User: What surface does this minibinder cover on its target, a Bifidobacterium protein containing a 4'-phosphopantetheinyl transferase domain?

Target: MRIGCDLMNMSRLDGITLDDSDPFIRRTFTIDEIAAADRADDVRRYYAKVFSIKESVYKTLRIDDTRRVVLEAQLGRSLSFRDIRVELVRDWPTASLADDLAAALGGVRSCEVSVSYDGDLVMSTAVVDFLG

Starting binder: MTLEERVRILVEALMENNGGKLTEEQLDKIVKYAAGKIEENAERGEVDDAATILDELRALAAENGIDGISEQTLRKLAEMVEDYAFDDIWFRRR

The two are predicted to dock like this:
Amino acid sequence: MRIGCDLMNMSRLDGITLDDSDPFIRRTFTIDEIAAADRADDVRRYYAKVFSIKESVYKTLRIDDTRRVVLEAQLGRSLSFRDIRVELVRDWPTASLADDLAAALGGVRSCEVSVSYDGDLVMSTAVVDFLG
Amino acid sequence: MTLEERVRILVEALMENNGGKLTEEQLDKIVKYAAGKIEENAERGEVDDAATILDELRALAAENGIDGISEQTLRKLAEMVEDYAFDDIWFRRR
């Protein structure tokens, strides 16, 4: 079982066009996440929350440069934050890993996430329980 | 691990997964192109999209008579080059 957390200021998203025309958005978020953001009352905060959750989950994976290369070689593809999929319902997030990535990590029993904000600050936590 | 070493490992893995074959010279050309593209994009602060990279990879293969690499492998490599360039910019420039 591993814990990750992330604290970010929404200003980190400054200069990013917050829709699917922006390369950072297209590469970091799934089509479903972008669609959900378009319906959110506060699109910028929505993206900040989802991005922070992805960062928290990623930290639980403990992927340094060497392990990243080994994993990507095993997968036959690069890793992406789209591999961490997030759904937000009234700030009740759920998250999951892409199936092939979860398998390469030895299997995931559970992935629990939480998010909160105050003003421009967003904080998230993740607890991931691995099978192996 | 250098960028070129990382890219070489990924190209070799893609080739093994898809059953193609490259000579060492052909592999070196593909690896040098991909690593160079990632570095050039990062220095410029803009990422070429995977479709553009794929067209350039196709041209490189044609110009050098490289026929041991599949279209699927070229697509996967183009996507990986795009991803690496983006990750480099995100960590260095933001």

Expert: The modelled site is a mostly helical patch with an adjoining loop, though the 94-residue starting binder has no reliable placement. All structures and binding outcomes here are predictions from a modelled interface, not measurements.

User: The first trial makes Glu82→Ser/Phe86→Gln in the binder's helix 4. What happens?

Expert: Neither original residue has a known partner. Predicted binding is weaker. The placement stays uncertain, so contacts cannot explain why.

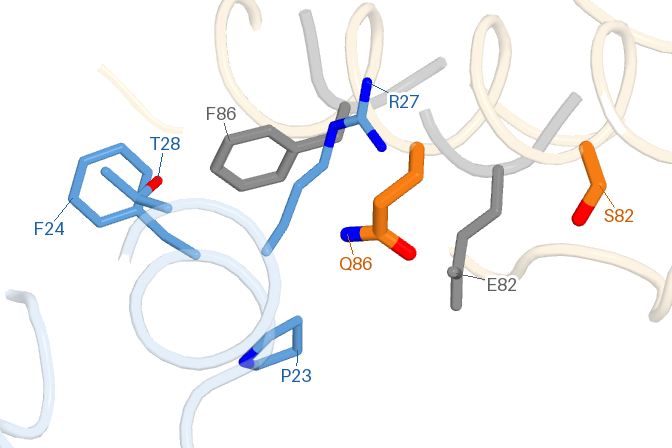
Glu82→Ser/Phe86→Gln, with old side chains gray, new ones orange, and target Pro23, Phe24, Arg27 and Thr28 blue. Each close-up shows one of several predicted models, with close polar atoms joined by dashes; the text counts only contacts that most of the models share.

User: What about Tyr84→Ala/Arg94→Asp, in helix 4 and the binder's tail?

Expert: Again, the old contacts are unknown. This is a poorer predicted binder, with no settled pose to show which swap matters.

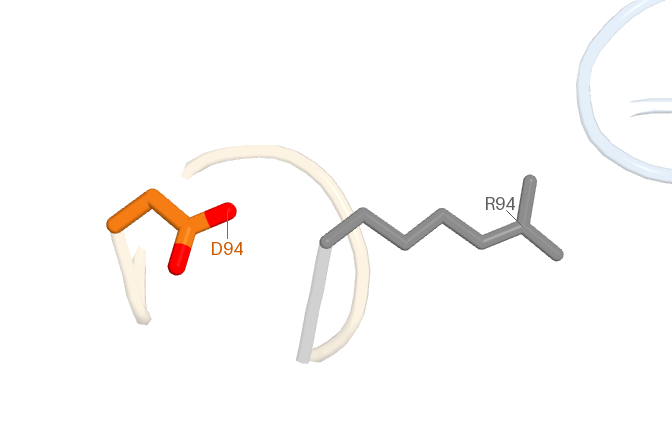
Arg94→Asp, with the old binder overlaid on the new pose and no target residue nearby.

User: And Arg94→Gln alone?

Expert: Arg94 has no assignable contact. Predicted affinity is about the same, so the start remains the running best. Gln94 rests against target Arg12 and hydrogen-bonds to it, without evident benefit.

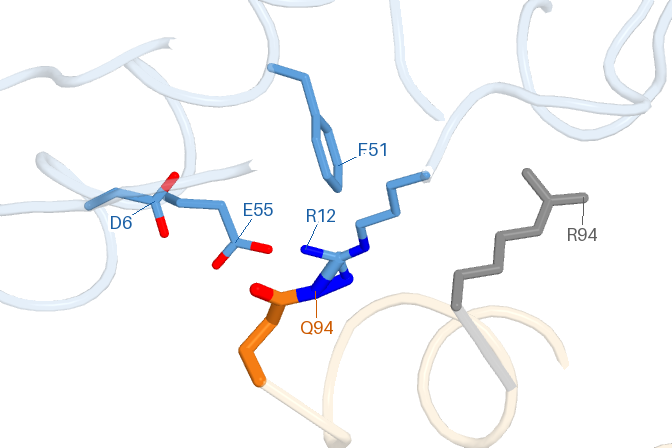
Arg94→Gln near target Asp6, Arg12, Phe51 and Glu55, with the old binder overlaid on the new pose.

User: How does Arg94→Ala fare?

Expert: Trimming the same unplaced arginine leaves predicted binding essentially unchanged. No dependable pose emerges, and the swap is dropped.

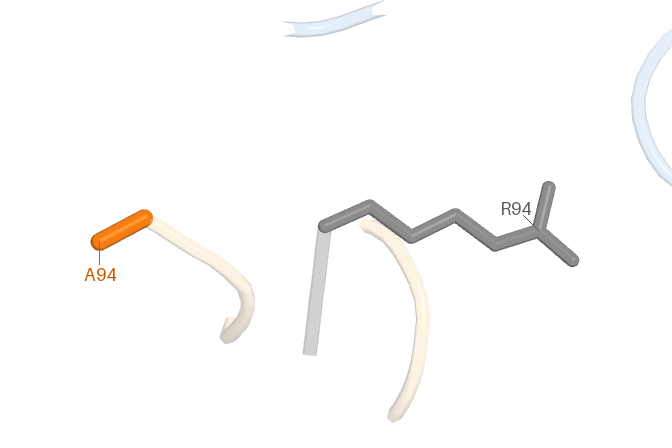
Arg94→Ala, with the old binder overlaid on the new pose and no target residue in range.

User: What does Asp87→Ser do?

Expert: It removes a helix 4 charge whose partners are unknown. Predicted affinity falls. The carboxylate may be useful, but no trustworthy structure shows how.

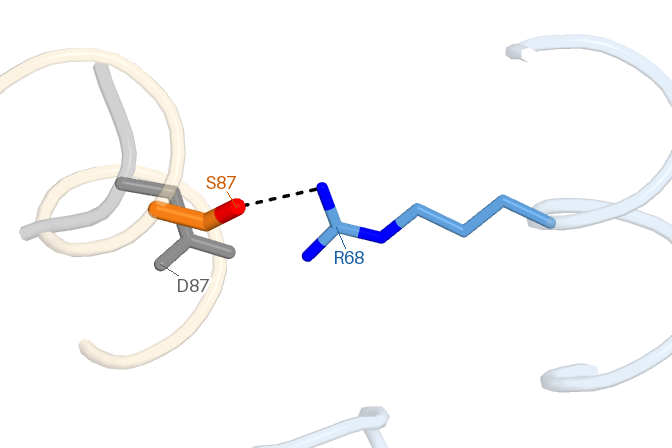
Asp87→Ser beside target Arg68.

User: What about Arg6→Lys/Asn17→Lys in helix 1?

Expert: Neither old residue has defined contacts. Predicted binding is stronger, and this becomes the running best. Lys6 lies against target Val69 and forms a salt bridge with target Asp65, while Lys17 hydrogen-bonds to the backbone of target Leu75. Together they may anchor both ends of the helix.

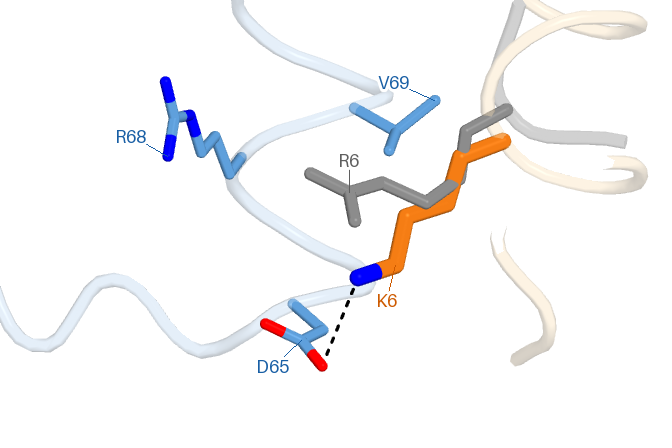
Arg6→Lys with target Asp65, Arg68 and Val69.

User: Building on that, Asp83→Leu?

Expert: Asp83, in helix 4, forms a salt bridge with target Arg27 and a hydrogen bond with target Ser78. Predicted affinity falls sharply. The pose becomes uncertain, probably because leucine's hydrocarbon side chain can make neither bond.

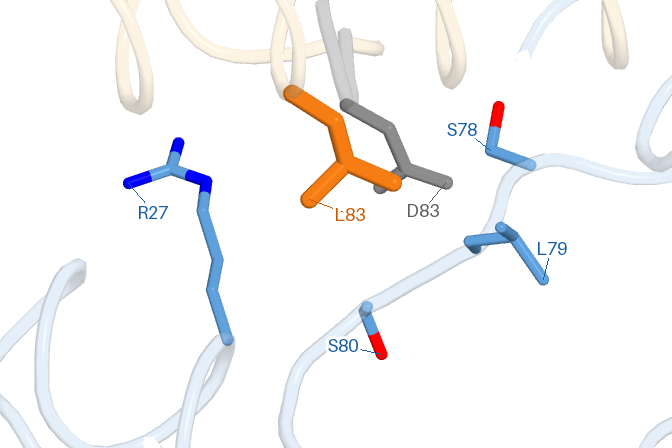
Asp83→Leu with target Arg27, Ser78, Leu79 and Ser80.

User: And Ala13→Gly in helix 1?

Expert: Ala13 sits against target Ala73. The swap is expected to enhance affinity and is kept. Gly13 only grazes that alanine, but binder Lys17 now packs against target Leu75, and binder Met80 against target Glu72. Losing the methyl group may let the surfaces settle closer.

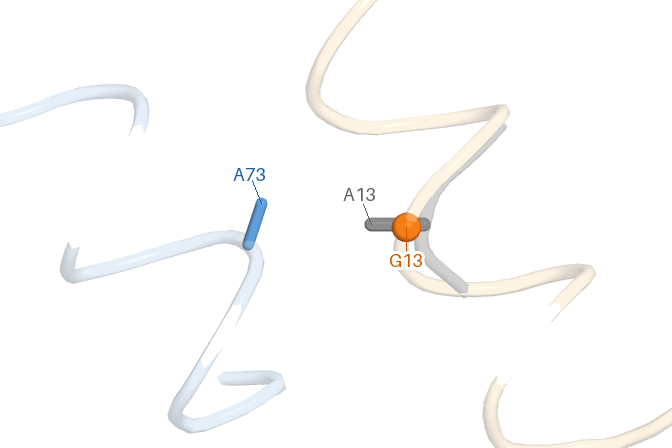
Ala13→Gly opposite target Ala73.

User: What comes of Lys76→Asn/Trp90→Met in helix 4?

Expert: Lys76 brushes target Gly76, and Trp90 leans on target Phe24. The variant is a better predicted binder and becomes the running best. Asn76 packs against that glycine and hydrogen-bonds to its backbone, while Met90 keeps the phenylalanine contact. Among other shifts, binder Asp87 leaves target Arg68 and replaces binder Glu82 in pairing with target Arg27. A short amide plausibly suits the exposed loop backbone, though neither swap is tested alone.

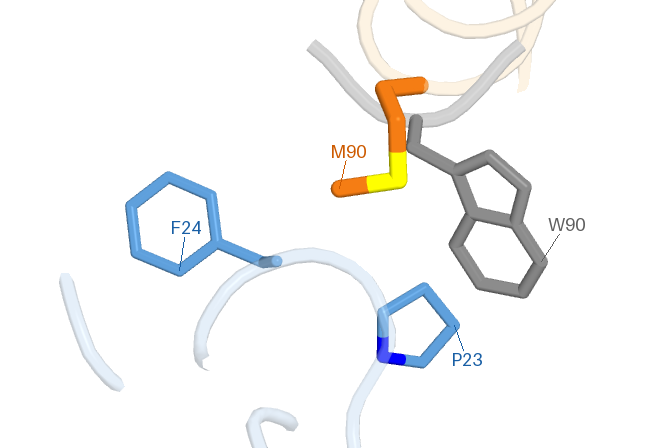
Trp90→Met near target Pro23 and Phe24, with the old binder overlaid on the new pose.

User: How about Asn76→Tyr/Asp83→Asn?

Expert: Asn76 bonds to target Gly76, and Asp83 to target Arg27 and Ser78. Predicted binding is much weaker, and the binder loses its clear placement. Tyrosine may crowd the loop, and neutral asparagine cannot form a salt bridge; either could be responsible.

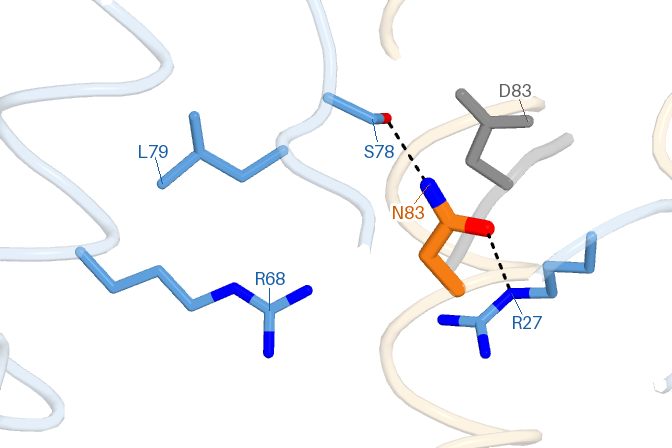
Asp83→Asn with target Arg27, Arg68, Ser78 and Leu79.

User: And Leu14→Thr/Asn76→Asp?

Expert: Leu14, in helix 1, touches target Ala73, while Asn76 holds the target loop's backbone. This is a far poorer predicted binder, without a reliable pose. Threonine offers less hydrophobic surface and aspartate lacks the amide's hydrogen-bond donor, so both may contribute.

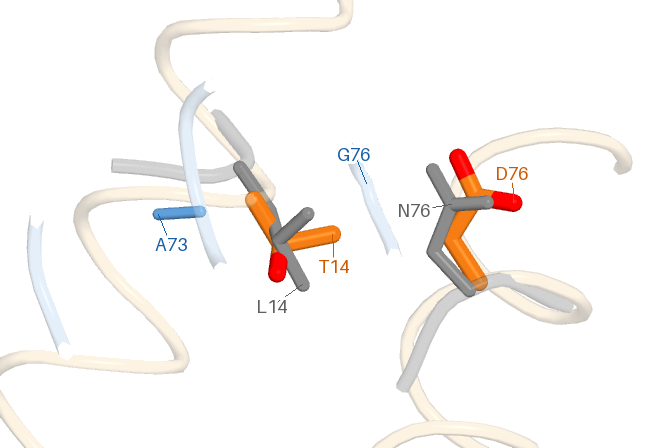
Leu14→Thr/Asn76→Asp near target Ala73 and Gly76, with the variant overlaid on the earlier pose.

User: What does Met1→Gln/Ile9→Ser do?

Expert: The terminal Met1 rests on target Thr66, and Ile9 in helix 1 on target Val69. The pair is expected to reduce affinity greatly. No clear pose remains, perhaps because polar side chains replace hydrophobic packing.

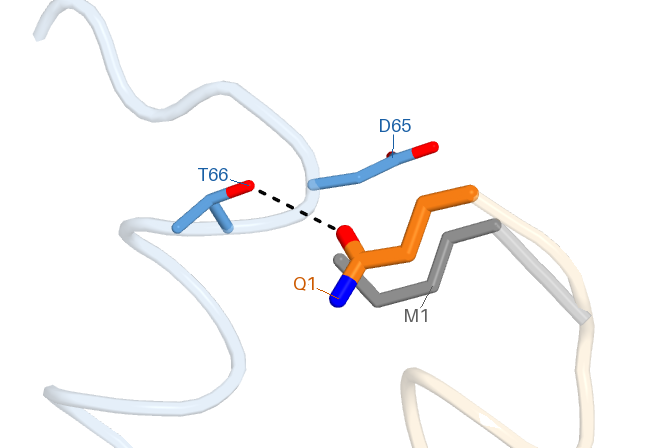
Met1→Gln beside target Asp65 and Thr66.

User: What about Asp83→Val/Met90→Gln?

Expert: Asp83 engages target Arg27 and Ser78, and Met90 covers target Phe24. Predicted affinity falls. Val83 touches the serine but loses the polar bonds, Gln90 finds no lasting partner, and binder Leu10 slips off target Val69 and Glu72. Each swap seems to mismatch the chemistry opposite it.

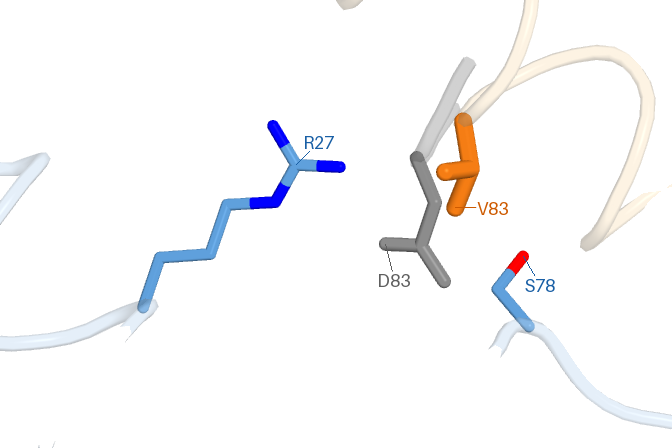
Asp83→Val with target Arg27 and Ser78.

User: And Leu10→Val/Leu14→Ile in helix 1?

Expert: Leu10 contacts target Val69, Glu72 and Ala73, and Leu14 shares that alanine. The variant is expected to be a stronger binder and is carried forward. The pose shifts: Val10 keeps target Val69 and Glu72, and Ile14 moves onto target Gly76. Binder Asn18 gains a hydrogen bond to that glycine's backbone, and binder Glu82 pairs with target Arg27 again, although binder Asn76 and Met80 lose some loop packing. The reshaped hydrophobic side chains may help by reseating the binder.

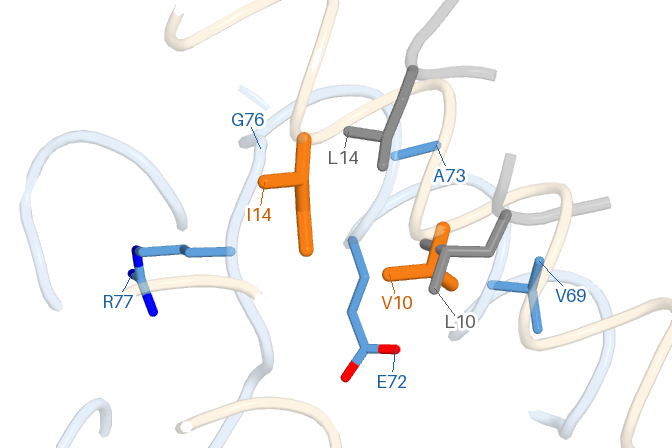
Leu10→Val/Leu14→Ile with target Val69, Glu72, Ala73, Gly76 and Arg77.

User: How does Glu79→Asp/Glu82→Leu fare in helix 4?

Expert: Glu79 skims target Arg27 and Ser78, while Glu82 forms a salt bridge with that arginine. Predicted affinity rises, giving a new running best. Asp79 takes over the bridge, Leu82 packs against the same arginine, and binder Asp83 gains a bridge to target Arg82. The pair may suit arginine's two parts, a charged tip and a hydrocarbon stem.

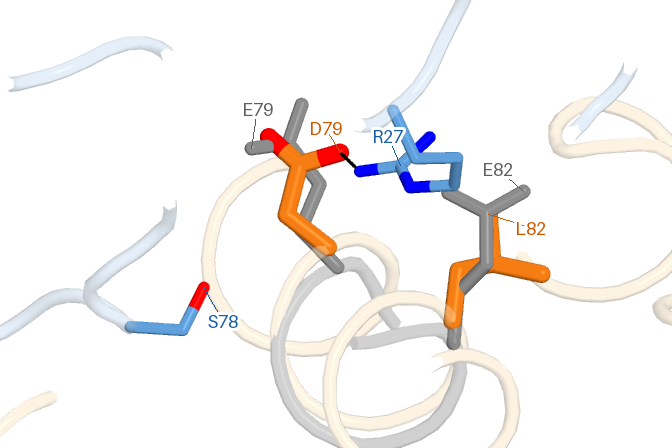
Glu79→Asp/Glu82→Leu with target Arg27 and Ser78.

User: What about Ile9→Gly/Lys17→Met?

Expert: Ile9 meets target Val69, and Lys17 lies along target Leu75 and Gly76. Predicted binding is weaker. Gly9 hardly reaches target Val69 and Ala73, Met17 keeps only the glycine contact, and binder Asp83 loses target Arg82. These losses apparently outweigh some new packing elsewhere.

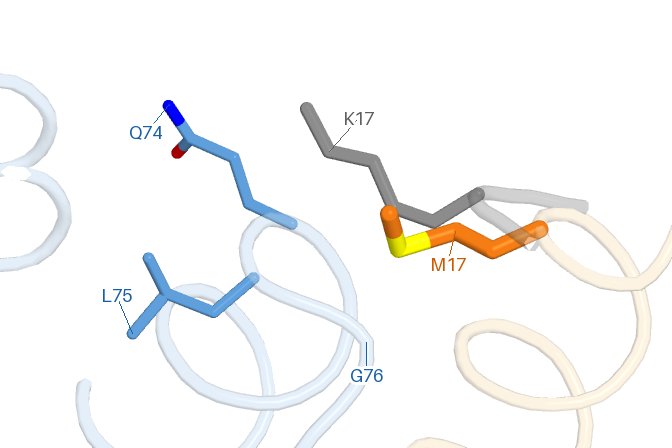
Lys17→Met with target Gln74, Leu75 and Gly76.

User: And Met1→Gln/Leu82→Met?

Expert: Met1 contacts target Thr66, and Leu82 target Arg27. This is expected to be a weaker binder. Gln1 nearly loses the threonine, while Met82 still meets the arginine. Poorer packing at the terminus is a plausible cause, but the swaps are not separated.

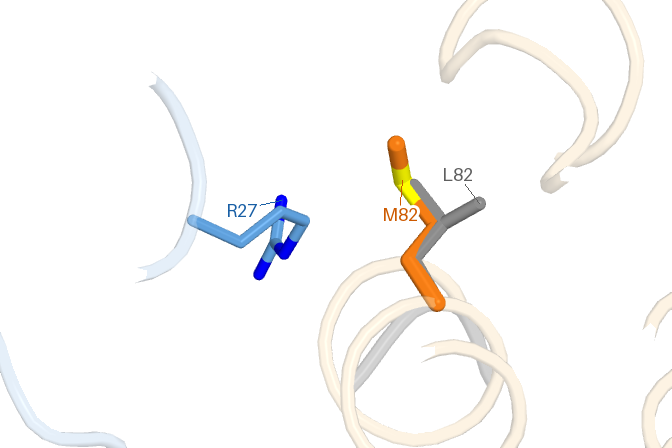
Leu82→Met beside target Arg27.

User: Which design is best overall?

Expert: The one carrying Arg6→Lys/Leu10→Val/Ala13→Gly/Leu14→Ile/Asn17→Lys/Lys76→Asn/Glu79→Asp/Glu82→Leu/Trp90→Met. Its predicted binding is far stronger than the start's, and its interface is modelled with confidence.

Final binder: MTLEEKVRIVVEGIMEKNGGKLTEEQLDKIVKYAAGKIEENAERGEVDDAATILDELRALAAENGIDGISEQTLRNLADMVLDYAFDDIMFRRR

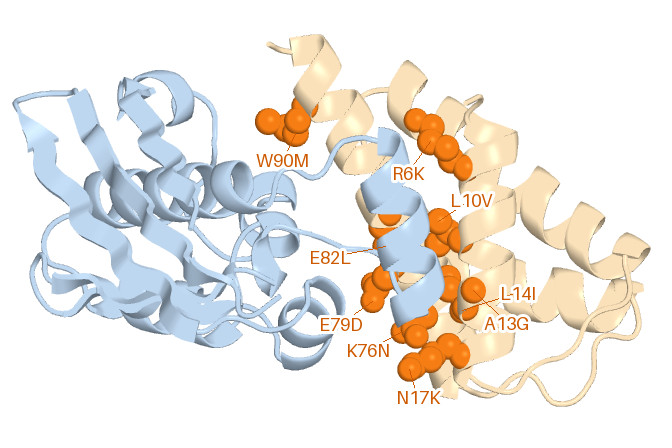
The final complex, with the target pale blue, the binder pale orange and side chains that differ from the start as orange spheres.

User: What does this target want from a binder?

Expert: The predictions favor acidic residues on helix 4 facing the target's arginines: binder Asp79 opposite Arg27, binder Asp87 opposite Arg68, and especially binder Asp83, which joins target Arg27, Arg82 and Ser78. Beside them, hydrophobic binder residues Leu82, Phe86 and Met90 cover target Arg27 and Phe24, and binder Tyr84 hydrogen-bonds to target Glu72.

Along helix 1, they favor lysine at position 6 for target Asp65, branched hydrophobic residues at 9 and 10 for target Val69, and glycine at 13. The target loop around Leu75 and Gly76 takes packing from binder Ile14 and Lys17 and a hydrogen bond from the amide of binder Asn76.

They argue against removing the binder's charge at 83 or 87. On the less certain evidence of paired swaps, they also disfavor tyrosine or aspartate at 76, serine or glycine at 9, and polar replacements at 1, 14 and 90.